Engineer: The target is a KTSC domain-containing protein from Sphingomonadales, or possibly one domain of it: MPQAGLTMLGENFVSSAIASGRYHLASCRMSLMFTSGRSFDFCHVPLRIWEGLCAAPSKGRYYNQFIRDKFNCR

The starting antibody Fv, with heavy (H:) and light (L:) chains each numbered sequentially, is: VH: QVQLVESGGGLIQPGGSLRLSCAVSGFTISNLISTWVRQAPGKGLEWVSVIFPSGSTYYADSVVGRFTISRDNSKNTLYLQMNSLRAEDTAVYYCASSKFSGESFYSFKYWGQGTLVTVSS VL: DIQMTQSPSTLSASVGDRVTITCRASQSIYSYLAWYQQKPGKAPKLLIYDASSLQSGVPSRFSGSGSGTEFTLTISSLQPDDFATYYCQQVYGSSFGTFGQGTKVDIK

Predicted structure:
């Protein structure tokens, strides 16, 4: 198990909406690459949200329900 | 209606190994966030490990490298494999779970009765 | 890692008293906090989730408040059944599920 402060989780998704994501365990920061080629950053993302995205049958629906407009960085 | 029952606790010498089981009924374990929490005699609660529906696992620093959380979906059972046991691992071990969506978001509603592990010469 | 510190460690109170227990996080956990009650020899029981939401079946004299780094569990009118130890738990970060050290409530 790597140290939490150094650990970056990454996933390539099988999804029509979201191509991949990365999650920093210690900072709770997430970045998502959309299939459009655009990337967005999210802040203060609880681990359960990242794990939910990884497990969701539809990444796009999960994003719209639990992530969209909820974790804006300032 | 989710019920959890731990088993496998006992007396073991330092350096030994033990596997705890947590039988789950009333819900499918692959859709639970499941955790082990321990409590040394007369002490507070200490989180040990968690497994998510995705299969991802996380561990407290005090047990990483020695303990392994796992599940067997066909038996609807959670496990904790404990290796290289130390006296400070002596505790009651609880399994606890949260439904992944729809209930008690971010908290553990369902708990077992606990199983005692004693690590002593 | 996120550390959770409860205060007080113990308290004594009479039936009917208003009891307040505080939990502090070493960094913001927003509202991702749960409260549990534990009686000797029993598993913990969930009281409050999401900092302030009352779990089904829990008496309404229990309430939770706070966000960020400071949280409070309140028992508005202490009953004999409330003699127990209370724990907060953060469910936000990578040290998933760390608990406060507990607050023992003794009834006078």
């Amino acid at each position: 198990m790597p140290q939490a402060g150094l650990t970056m989780l990454g996933e390539n998704f099988v999804s029509s909406a979201i191509a991949s994501g990365r999650y920093h365990l210690a900072s709770c920061r997430m970045s998502l690459m959309f299939t459009s080629g655009r990337s967005f950053d999210f802040c203060h993302v609880p681990l359960r949200i990242w794990e939910g995205l990884c497990a969701a049958p539809s990444k796009g629906r999960y994003y719209n329900q639990f992530i969209r407009d909820k974790f804006n960085c300032r | 209606q989710v019920q959890l029952v731990e088993s496998g606790g006992g007396l073991i010498q330092p350096g030994g190994s033990l596997r705890l089981s947590c039988a789950v009924s009333g819900f499918t374990i692959s859709n639970l966030i499941s955790t082990w929490v321990r409590q040394a005699p007369g002490k507070g609660l200490e989180w040990v490990s968690v497994i998510f529906p995705s299969g991802s696992t996380y561990y407290a620093d005090s047990v990483v490298g020695r303990f392994t959380i796992s599940r067997d979906n066909s038996k609807n059972t959670l496990y904790l494999q404990m290796n290289s046991l130390r006296a400070e691992d002596t505790a009651v071990y609880y399994c606890a779970s949260s439904k992944f969506s729809g209930e008690s978001f971010y908290s553990f509603k369902y708990w077992g009765q606990g199983t005692l592990v004693t690590v002593s010469s | 890692d996120i550390q959770m510190t409860q205060s007080p460690s113990t308290l004594s109170a009479s039936v009917g008293d208003r009891v307040t227990i505080t939990c502090r996080a070493s960094q913001s956990i927003y509202s991702y906090l749960a409260w549990y009650q534990q009686k000797p020899g029993k598993a913990p029981k969930l009281l409050i989730y999401d900092a302030s939401s009352l779990q089904s079946g829990v008496p309404s004299r229990f309430s939770g408040s706070g966000s960020g780094t400071e949280f409070t569990l309140t028992i508005s009118s202490l009953q004999p059944d409330d003699f127990a130890t209370y724990y907060c738990q953060q469910v936000y970060g990578s040290s998933f599920g760390t608990f406060g050290q507990g607050t023992k409530v003794d009834i006078k």

All structures and outcomes here are a model's predictions, plausible but never measured.

The first design carries H:Ser98Arg in CDR-H3, where the serine has no lasting contact with the target. How does it fare?

Analyst: It is less likely to bind than the start, by the model. No reliable pose emerges, so the cause is unclear.

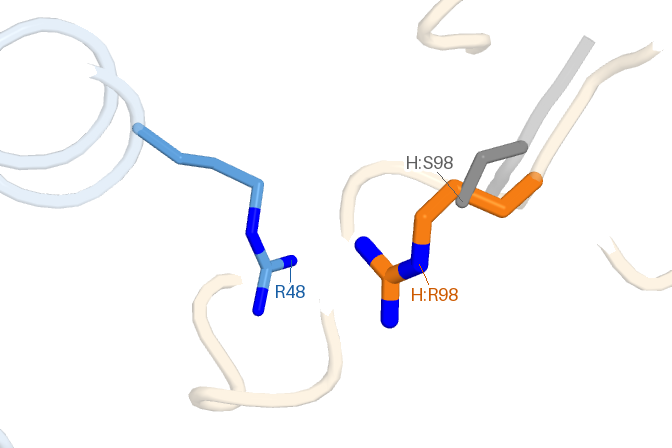
H:Ser98Arg near target Arg48, with the old side chain gray, the new one orange and the target blue. Only one of the repeated predictions is pictured each time, with dashes for its possible hydrogen bonds; some don't hold up in repeat predictions, and the text doesn't count them.

Engineer: What about H:Phe52Leu? That CDR-H2 ring rests against the target's Leu47 and Glu51.

Analyst: The design is far inferior by the score, and the model cannot place it with confidence. Leucine is also hydrophobic, so this stretch of target helix may need the broad, flat face of a ring.

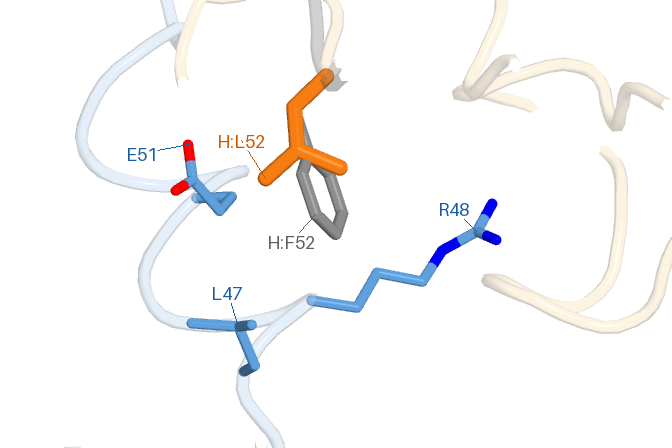
H:Phe52Leu laid onto the earlier pose, with target Leu47, Arg48 and Glu51.

Engineer: Take H:Tyr58Leu + L:Tyr92Phe. The CDR-H2 tyrosine touches target Leu25, Leu47 and Glu51, hydrogen bonding to the last. The CDR-L3 tyrosine lies against Cys28, His44 and Pro46 and bonds backbone to backbone with Leu47.

Analyst: Binding becomes much less likely, by the model, and the pose is uncertain. Leucine cannot supply the side-chain bond to Glu51, which may matter, but either substitution could be responsible.

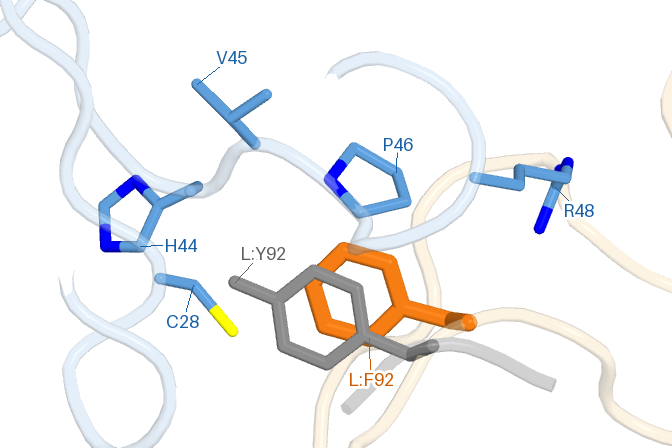
L:Tyr92Phe with target Cys28, His44, Pro46 and their neighbours.

Engineer: And H:Phe100Ile, at a CDR-H3 residue that touches target Gly52?

Analyst: By the score it is about level with the start, which we keep. Isoleucine makes no steady contact and H:Val64 leaves target Met1, but Arg48 gains a backbone hydrogen bond from H:Tyr106 and packing from L:Phe96. These shifts may cancel out.

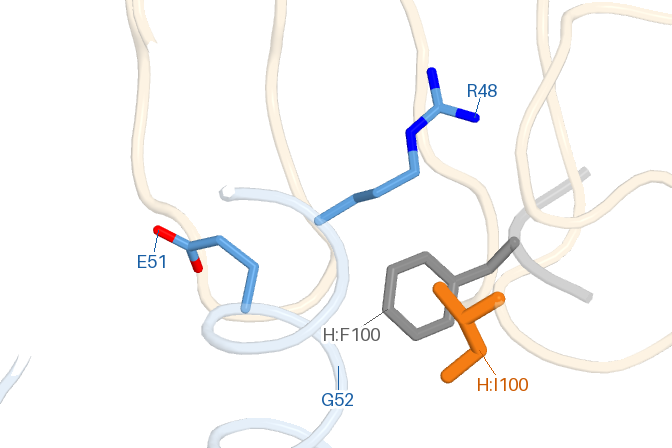
H:Phe100Ile with target Arg48, Glu51 and Gly52.

Engineer: Next is H:Ile33Ala + L:Ser94Ala. The CDR-H1 isoleucine has no consistent target contact, and the CDR-L3 serine touches target Leu25.

Analyst: This design is more likely to bind, by the model, and becomes the best design so far. H:Ala33 stays off the target and L:Ala94 still meets Leu25, while H:Val64 loses Met1 and L:Tyr30 loses its hydrogen bond to His44. A methyl group may suit Leu25 better than a hydroxyl, but the contacts show no clear gain, and neither substitution can be credited alone.

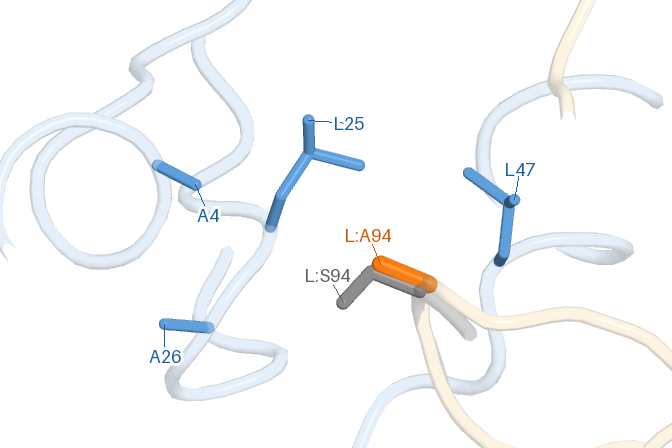
L:Ser94Ala with target Ala4, Leu25, Ala26 and Leu47.

Engineer: On that background, what does H:Tyr58Trp + H:Phe100Asn do? The tyrosine still touches target Leu25 and Leu47 and bonds to Glu51, while the phenylalanine now meets Glu51 and Gly52.

Analyst: The result is far inferior by the score, with no dependable pose. Tryptophan is bulkier and lacks the hydroxyl, so it may fit poorly, though the asparagine could contribute too.

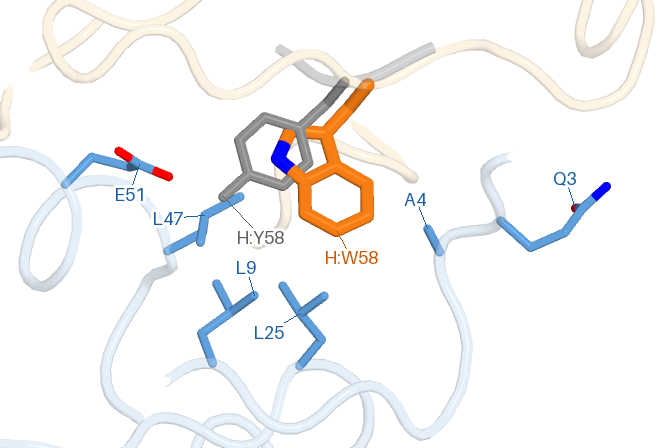
H:Tyr58Trp with target Leu25, Leu47, Glu51 and nearby residues.

Engineer: How about L:Tyr92Val alone, replacing the ring that covers target Cys28, His44 and Pro46?

Analyst: The model rates it less likely to bind than the best design so far. Valine keeps the backbone bond to Leu47 but loses all three packing contacts. L:Tyr32 also leaves Arg48, although L:Tyr30 regains its bond to His44. Valine is probably too short to span this patch.

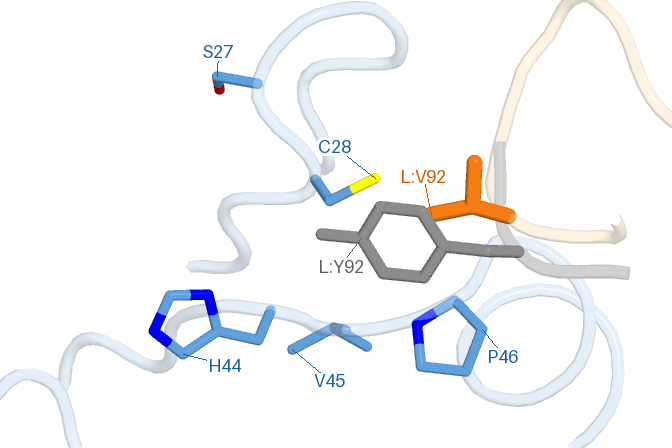
L:Tyr92Val with target Cys28, His44, Pro46 and their neighbours.

Engineer: Consider H:Ser104Asn + L:Tyr92His. The CDR-H3 serine has no stable contact, and the tyrosine is the same one over Cys28, His44 and Pro46.

Analyst: By the score, that pair is inferior. Asparagine stays clear of the target, and histidine touches only Cys28, without the backbone bond to Leu47. L:Tyr30 again bonds to His44. Reduced coverage would fit the valine result, but the histidine's effect is not isolated.

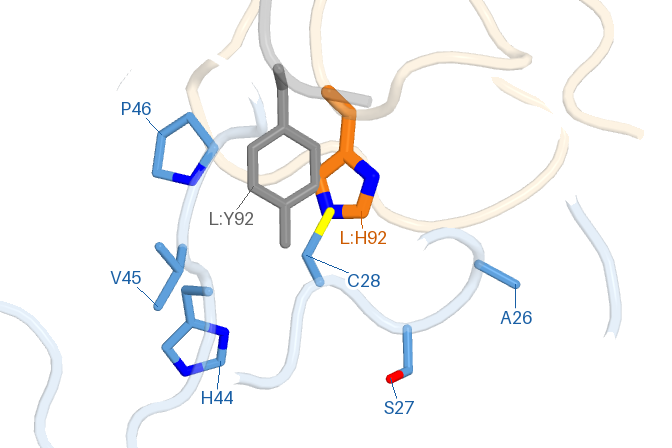
L:Tyr92His with target Cys28, His44, Pro46 and surrounding residues.

Engineer: What happens with H:Phe52Leu + L:Tyr30His? The phenylalanine lies on target Leu47 and Glu51, and the CDR-L1 tyrosine on His44.

Analyst: The design is much less likely to bind, by the model, and settles into no trustworthy pose. H:Phe52Leu did similar damage alone, so we learn little about L:His30.

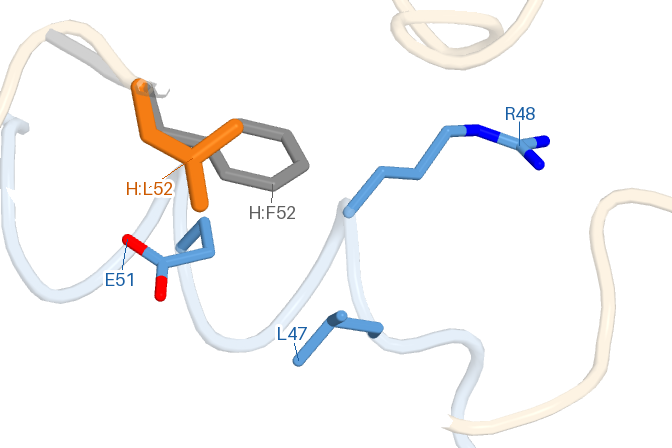
H:Phe52Leu from this pair, laid onto the earlier pose, with target Leu47, Arg48 and Glu51.

Engineer: Now H:Ser56His, in CDR-H2, where the serine hydrogen bonds to target Glu51.

Analyst: It is superior by the score and is carried forward as the best design so far. Histidine keeps the Glu51 bond, adds one to Glu11, and packs against Glu51 and Cys54. Its longer reach and two ring nitrogens probably let it bridge the glutamates.

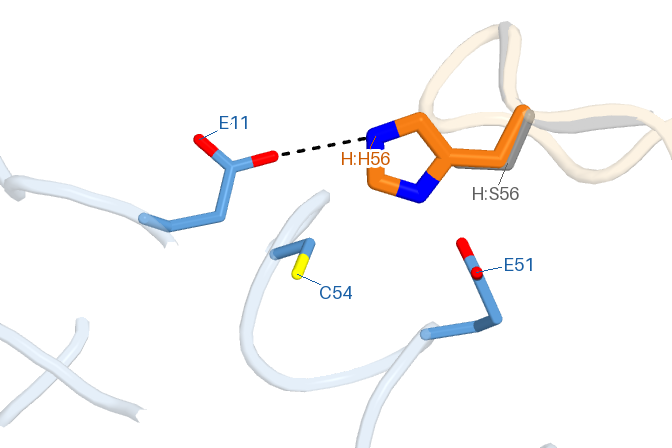
H:Ser56His with target Glu11, Glu51 and Cys54.

Engineer: What does L:Ala94Tyr do at the contact with target Leu25?

Analyst: By the model, it is about as likely to bind, so alanine stays. Tyrosine touches Leu25 and also reaches Ala4. There seems to be room for a ring here, but little reward.

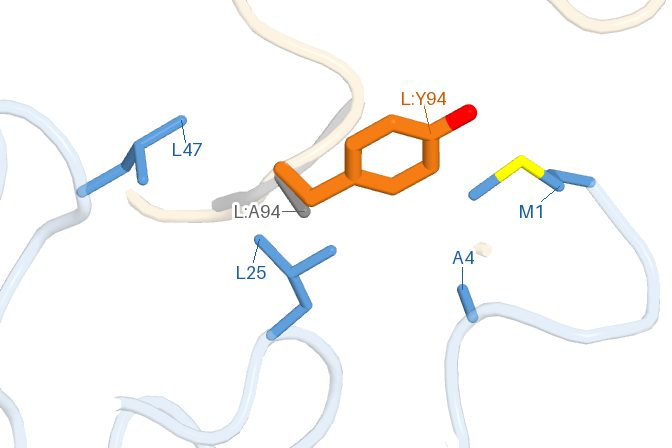
L:Ala94Tyr with target Met1, Ala4, Leu25 and Leu47.

Engineer: And H:Tyr106Gly? That CDR-H3 tyrosine touched target Arg48 at the start but now has no steady contact.

Analyst: The score is essentially unchanged, and the substitution is not kept. Glycine just grazes Arg48, while H:Ser54 picks up Cys54 on the target. The ring appears dispensable in this background.

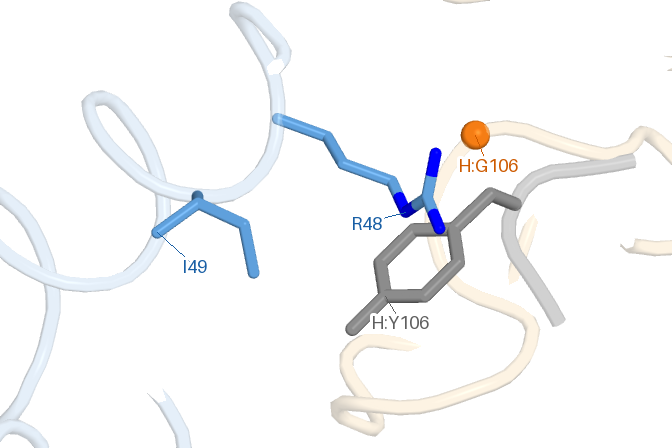
H:Tyr106Gly with target Arg48 and Ile49.

Engineer: How does H:Ser54Ile fare? This CDR-H2 serine also hydrogen bonds to target Glu51.

Analyst: It comes out inferior by the score. Isoleucine leans on target Cys54 but has no donor for Glu51, and the packing apparently does not repay the lost bond.

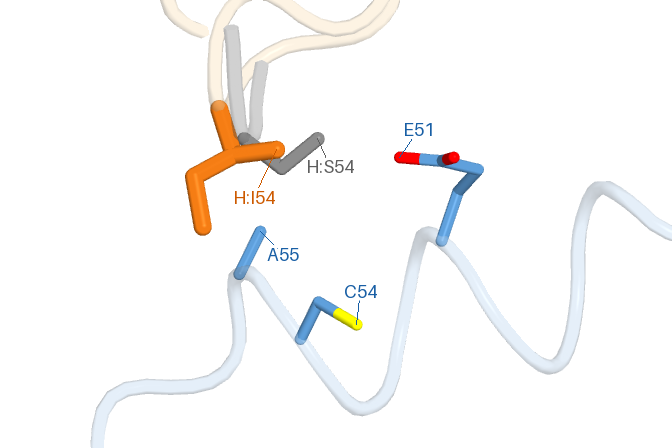
H:Ser54Ile with target Glu51, Cys54 and Ala55.

Engineer: Then take H:Ser54Asn + H:Phe100Arg. The serine bonds to target Glu51, and the phenylalanine now lies against Arg48, Glu51 and Gly52.

Analyst: The model finds this far less likely to bind. Asparagine preserves the Glu51 bond, but arginine makes no steady contact. H:His56 also loses Cys54, and H:Tyr58 loses a contact with Leu9. Since isoleucine was tolerated at H:100 earlier, positive charge near Arg48 is a plausible problem, though the asparagine may share the blame.

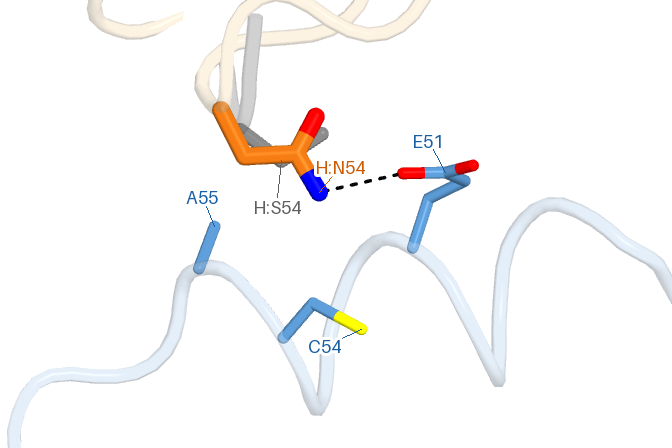
H:Ser54Asn with target Glu51, Cys54 and Ala55.

Engineer: What about H:His56Tyr, where the histidine bonds to both target glutamates and touches Cys54?

Analyst: That design is far inferior by the score and has no convincing pose. Tyrosine is longer and has a single donor, so it probably cannot reproduce the bridge between Glu11 and Glu51.

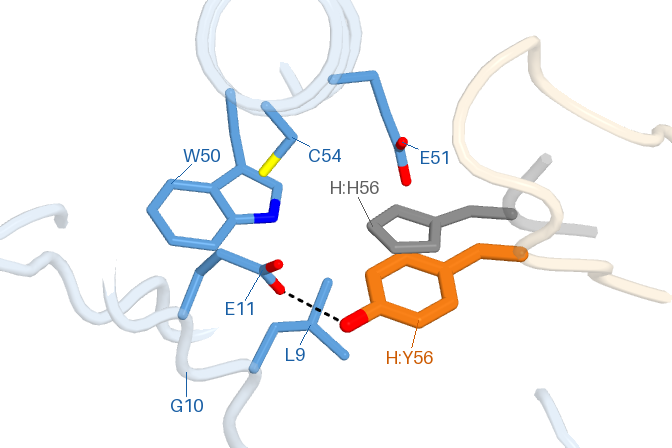
H:His56Tyr with target Glu11, Glu51, Cys54 and nearby residues.

Engineer: And H:Tyr106Asp, replacing the tyrosine that has no lasting hold on the target?

Analyst: Binding is more likely, by the model, making this the best design so far. Aspartate has no steady contact either, and the gain elsewhere is H:Val64 meeting target Gln3, which hardly explains the result. Glycine made no real difference, so the added negative charge or a change in loop shape may matter more than removing the ring.

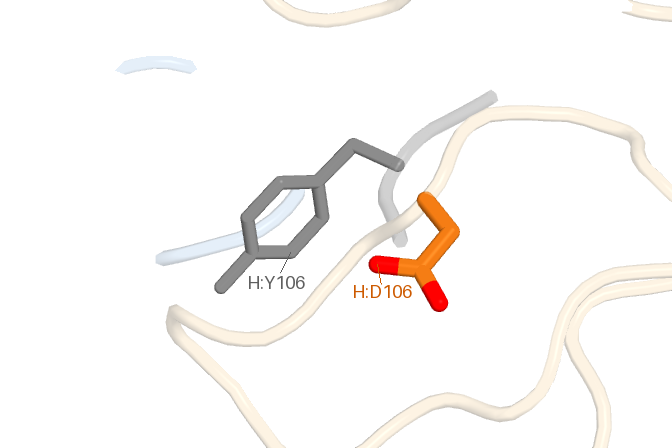
H:Tyr106Asp with the earlier binder laid onto the new pose and no target residue close enough to draw.

Engineer: What does H:Tyr58Arg do? The tyrosine now touches target Leu9, Leu25, Leu47 and Glu51, and bonds to that glutamate.

Analyst: By the score it is inferior. Arginine keeps Leu25 and Leu47 but loses Leu9 and, despite its opposite charge, Glu51. L:Phe96 leaves Leu47, while L:Val91 gains a backbone bond to Arg48. The site seems to want tyrosine's particular shape, with a ring among the leucines and a hydroxyl at the glutamate.

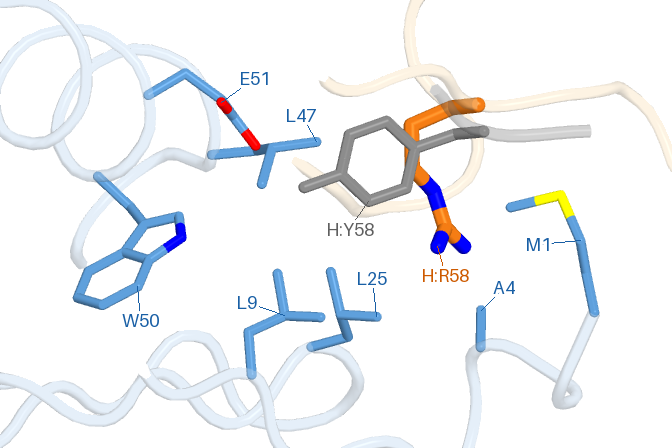
H:Tyr58Arg with target Leu9, Leu25, Leu47, Glu51 and their neighbours.

Engineer: How about H:His56Phe + H:Tyr59Glu? The histidine bridges target Glu11 and Glu51 beside Cys54, and the CDR-H2 tyrosine only brushes Gln3.

Analyst: The pair is much less likely to bind, by the model. Phenylalanine touches both glutamates but bonds to neither and loses Cys54. H:Glu59 makes no steady contact, and H:Val64 leaves Gln3. Losing the bridge would agree with H:His56Tyr, although the new glutamate may add to the cost.

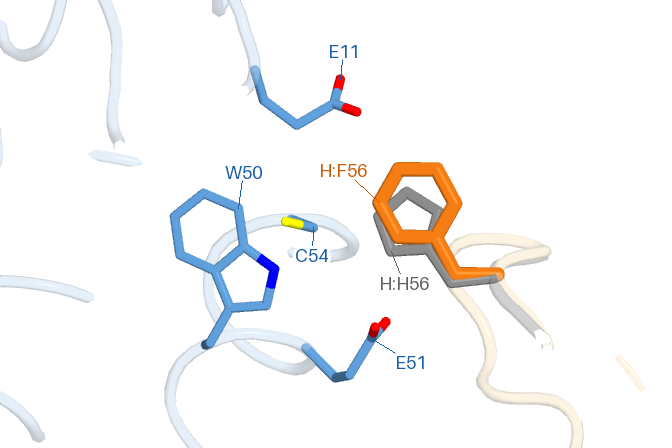
H:His56Phe with target Glu11, Trp50, Glu51 and Cys54.

Engineer: Which design is best overall?

Analyst: The one with H:Ile33Ala + H:Ser56His + H:Tyr106Asp + L:Ser94Ala. It is far superior to the start by the score, and its interface is predicted with confidence. Its sequence is: VH: QVQLVESGGGLIQPGGSLRLSCAVSGFTISNLASTWVRQAPGKGLEWVSVIFPSGHTYYADSVVGRFTISRDNSKNTLYLQMNSLRAEDTAVYYCASSKFSGESFDSFKYWGQGTLVTVSS VL: DIQMTQSPSTLSASVGDRVTITCRASQSIYSYLAWYQQKPGKAPKLLIYDASSLQSGVPSRFSGSGSGTEFTLTISSLQPDDFATYYCQQVYGASFGTFGQGTKVDIK

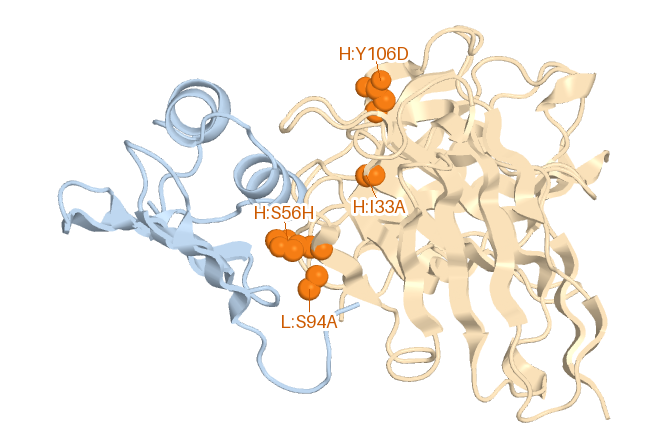
The final complex, with the target pale blue, the binder pale orange and side chains that differ from the start as orange spheres.

Engineer: So what does this target want from a binder?

Analyst: The predictions favor hydrogen bond donors around target Glu51: serine at H:54, tyrosine at H:58, and histidine at H:56, which also reaches Glu11. They favor aromatic packing from H:Phe52 on Leu47, H:Tyr58 among the leucines, and L:Tyr92 across Cys28, His44 and Pro46, with its backbone bonded to Leu47. The final model also pairs L:Asp50 with Arg48 and H:Glu103 with Lys70 in salt bridges, though neither was varied.

Away from that core, L:94 accepts alanine or tyrosine, and H:106 does best as aspartate for unclear reasons. The predictions argue against shrinking the rings at H:52 and L:92, replacing H:Tyr58, putting larger rings at H:56, or trading the H:54 donor for a hydrophobic side chain. Arginine at H:98, and possibly at H:100, is also best avoided.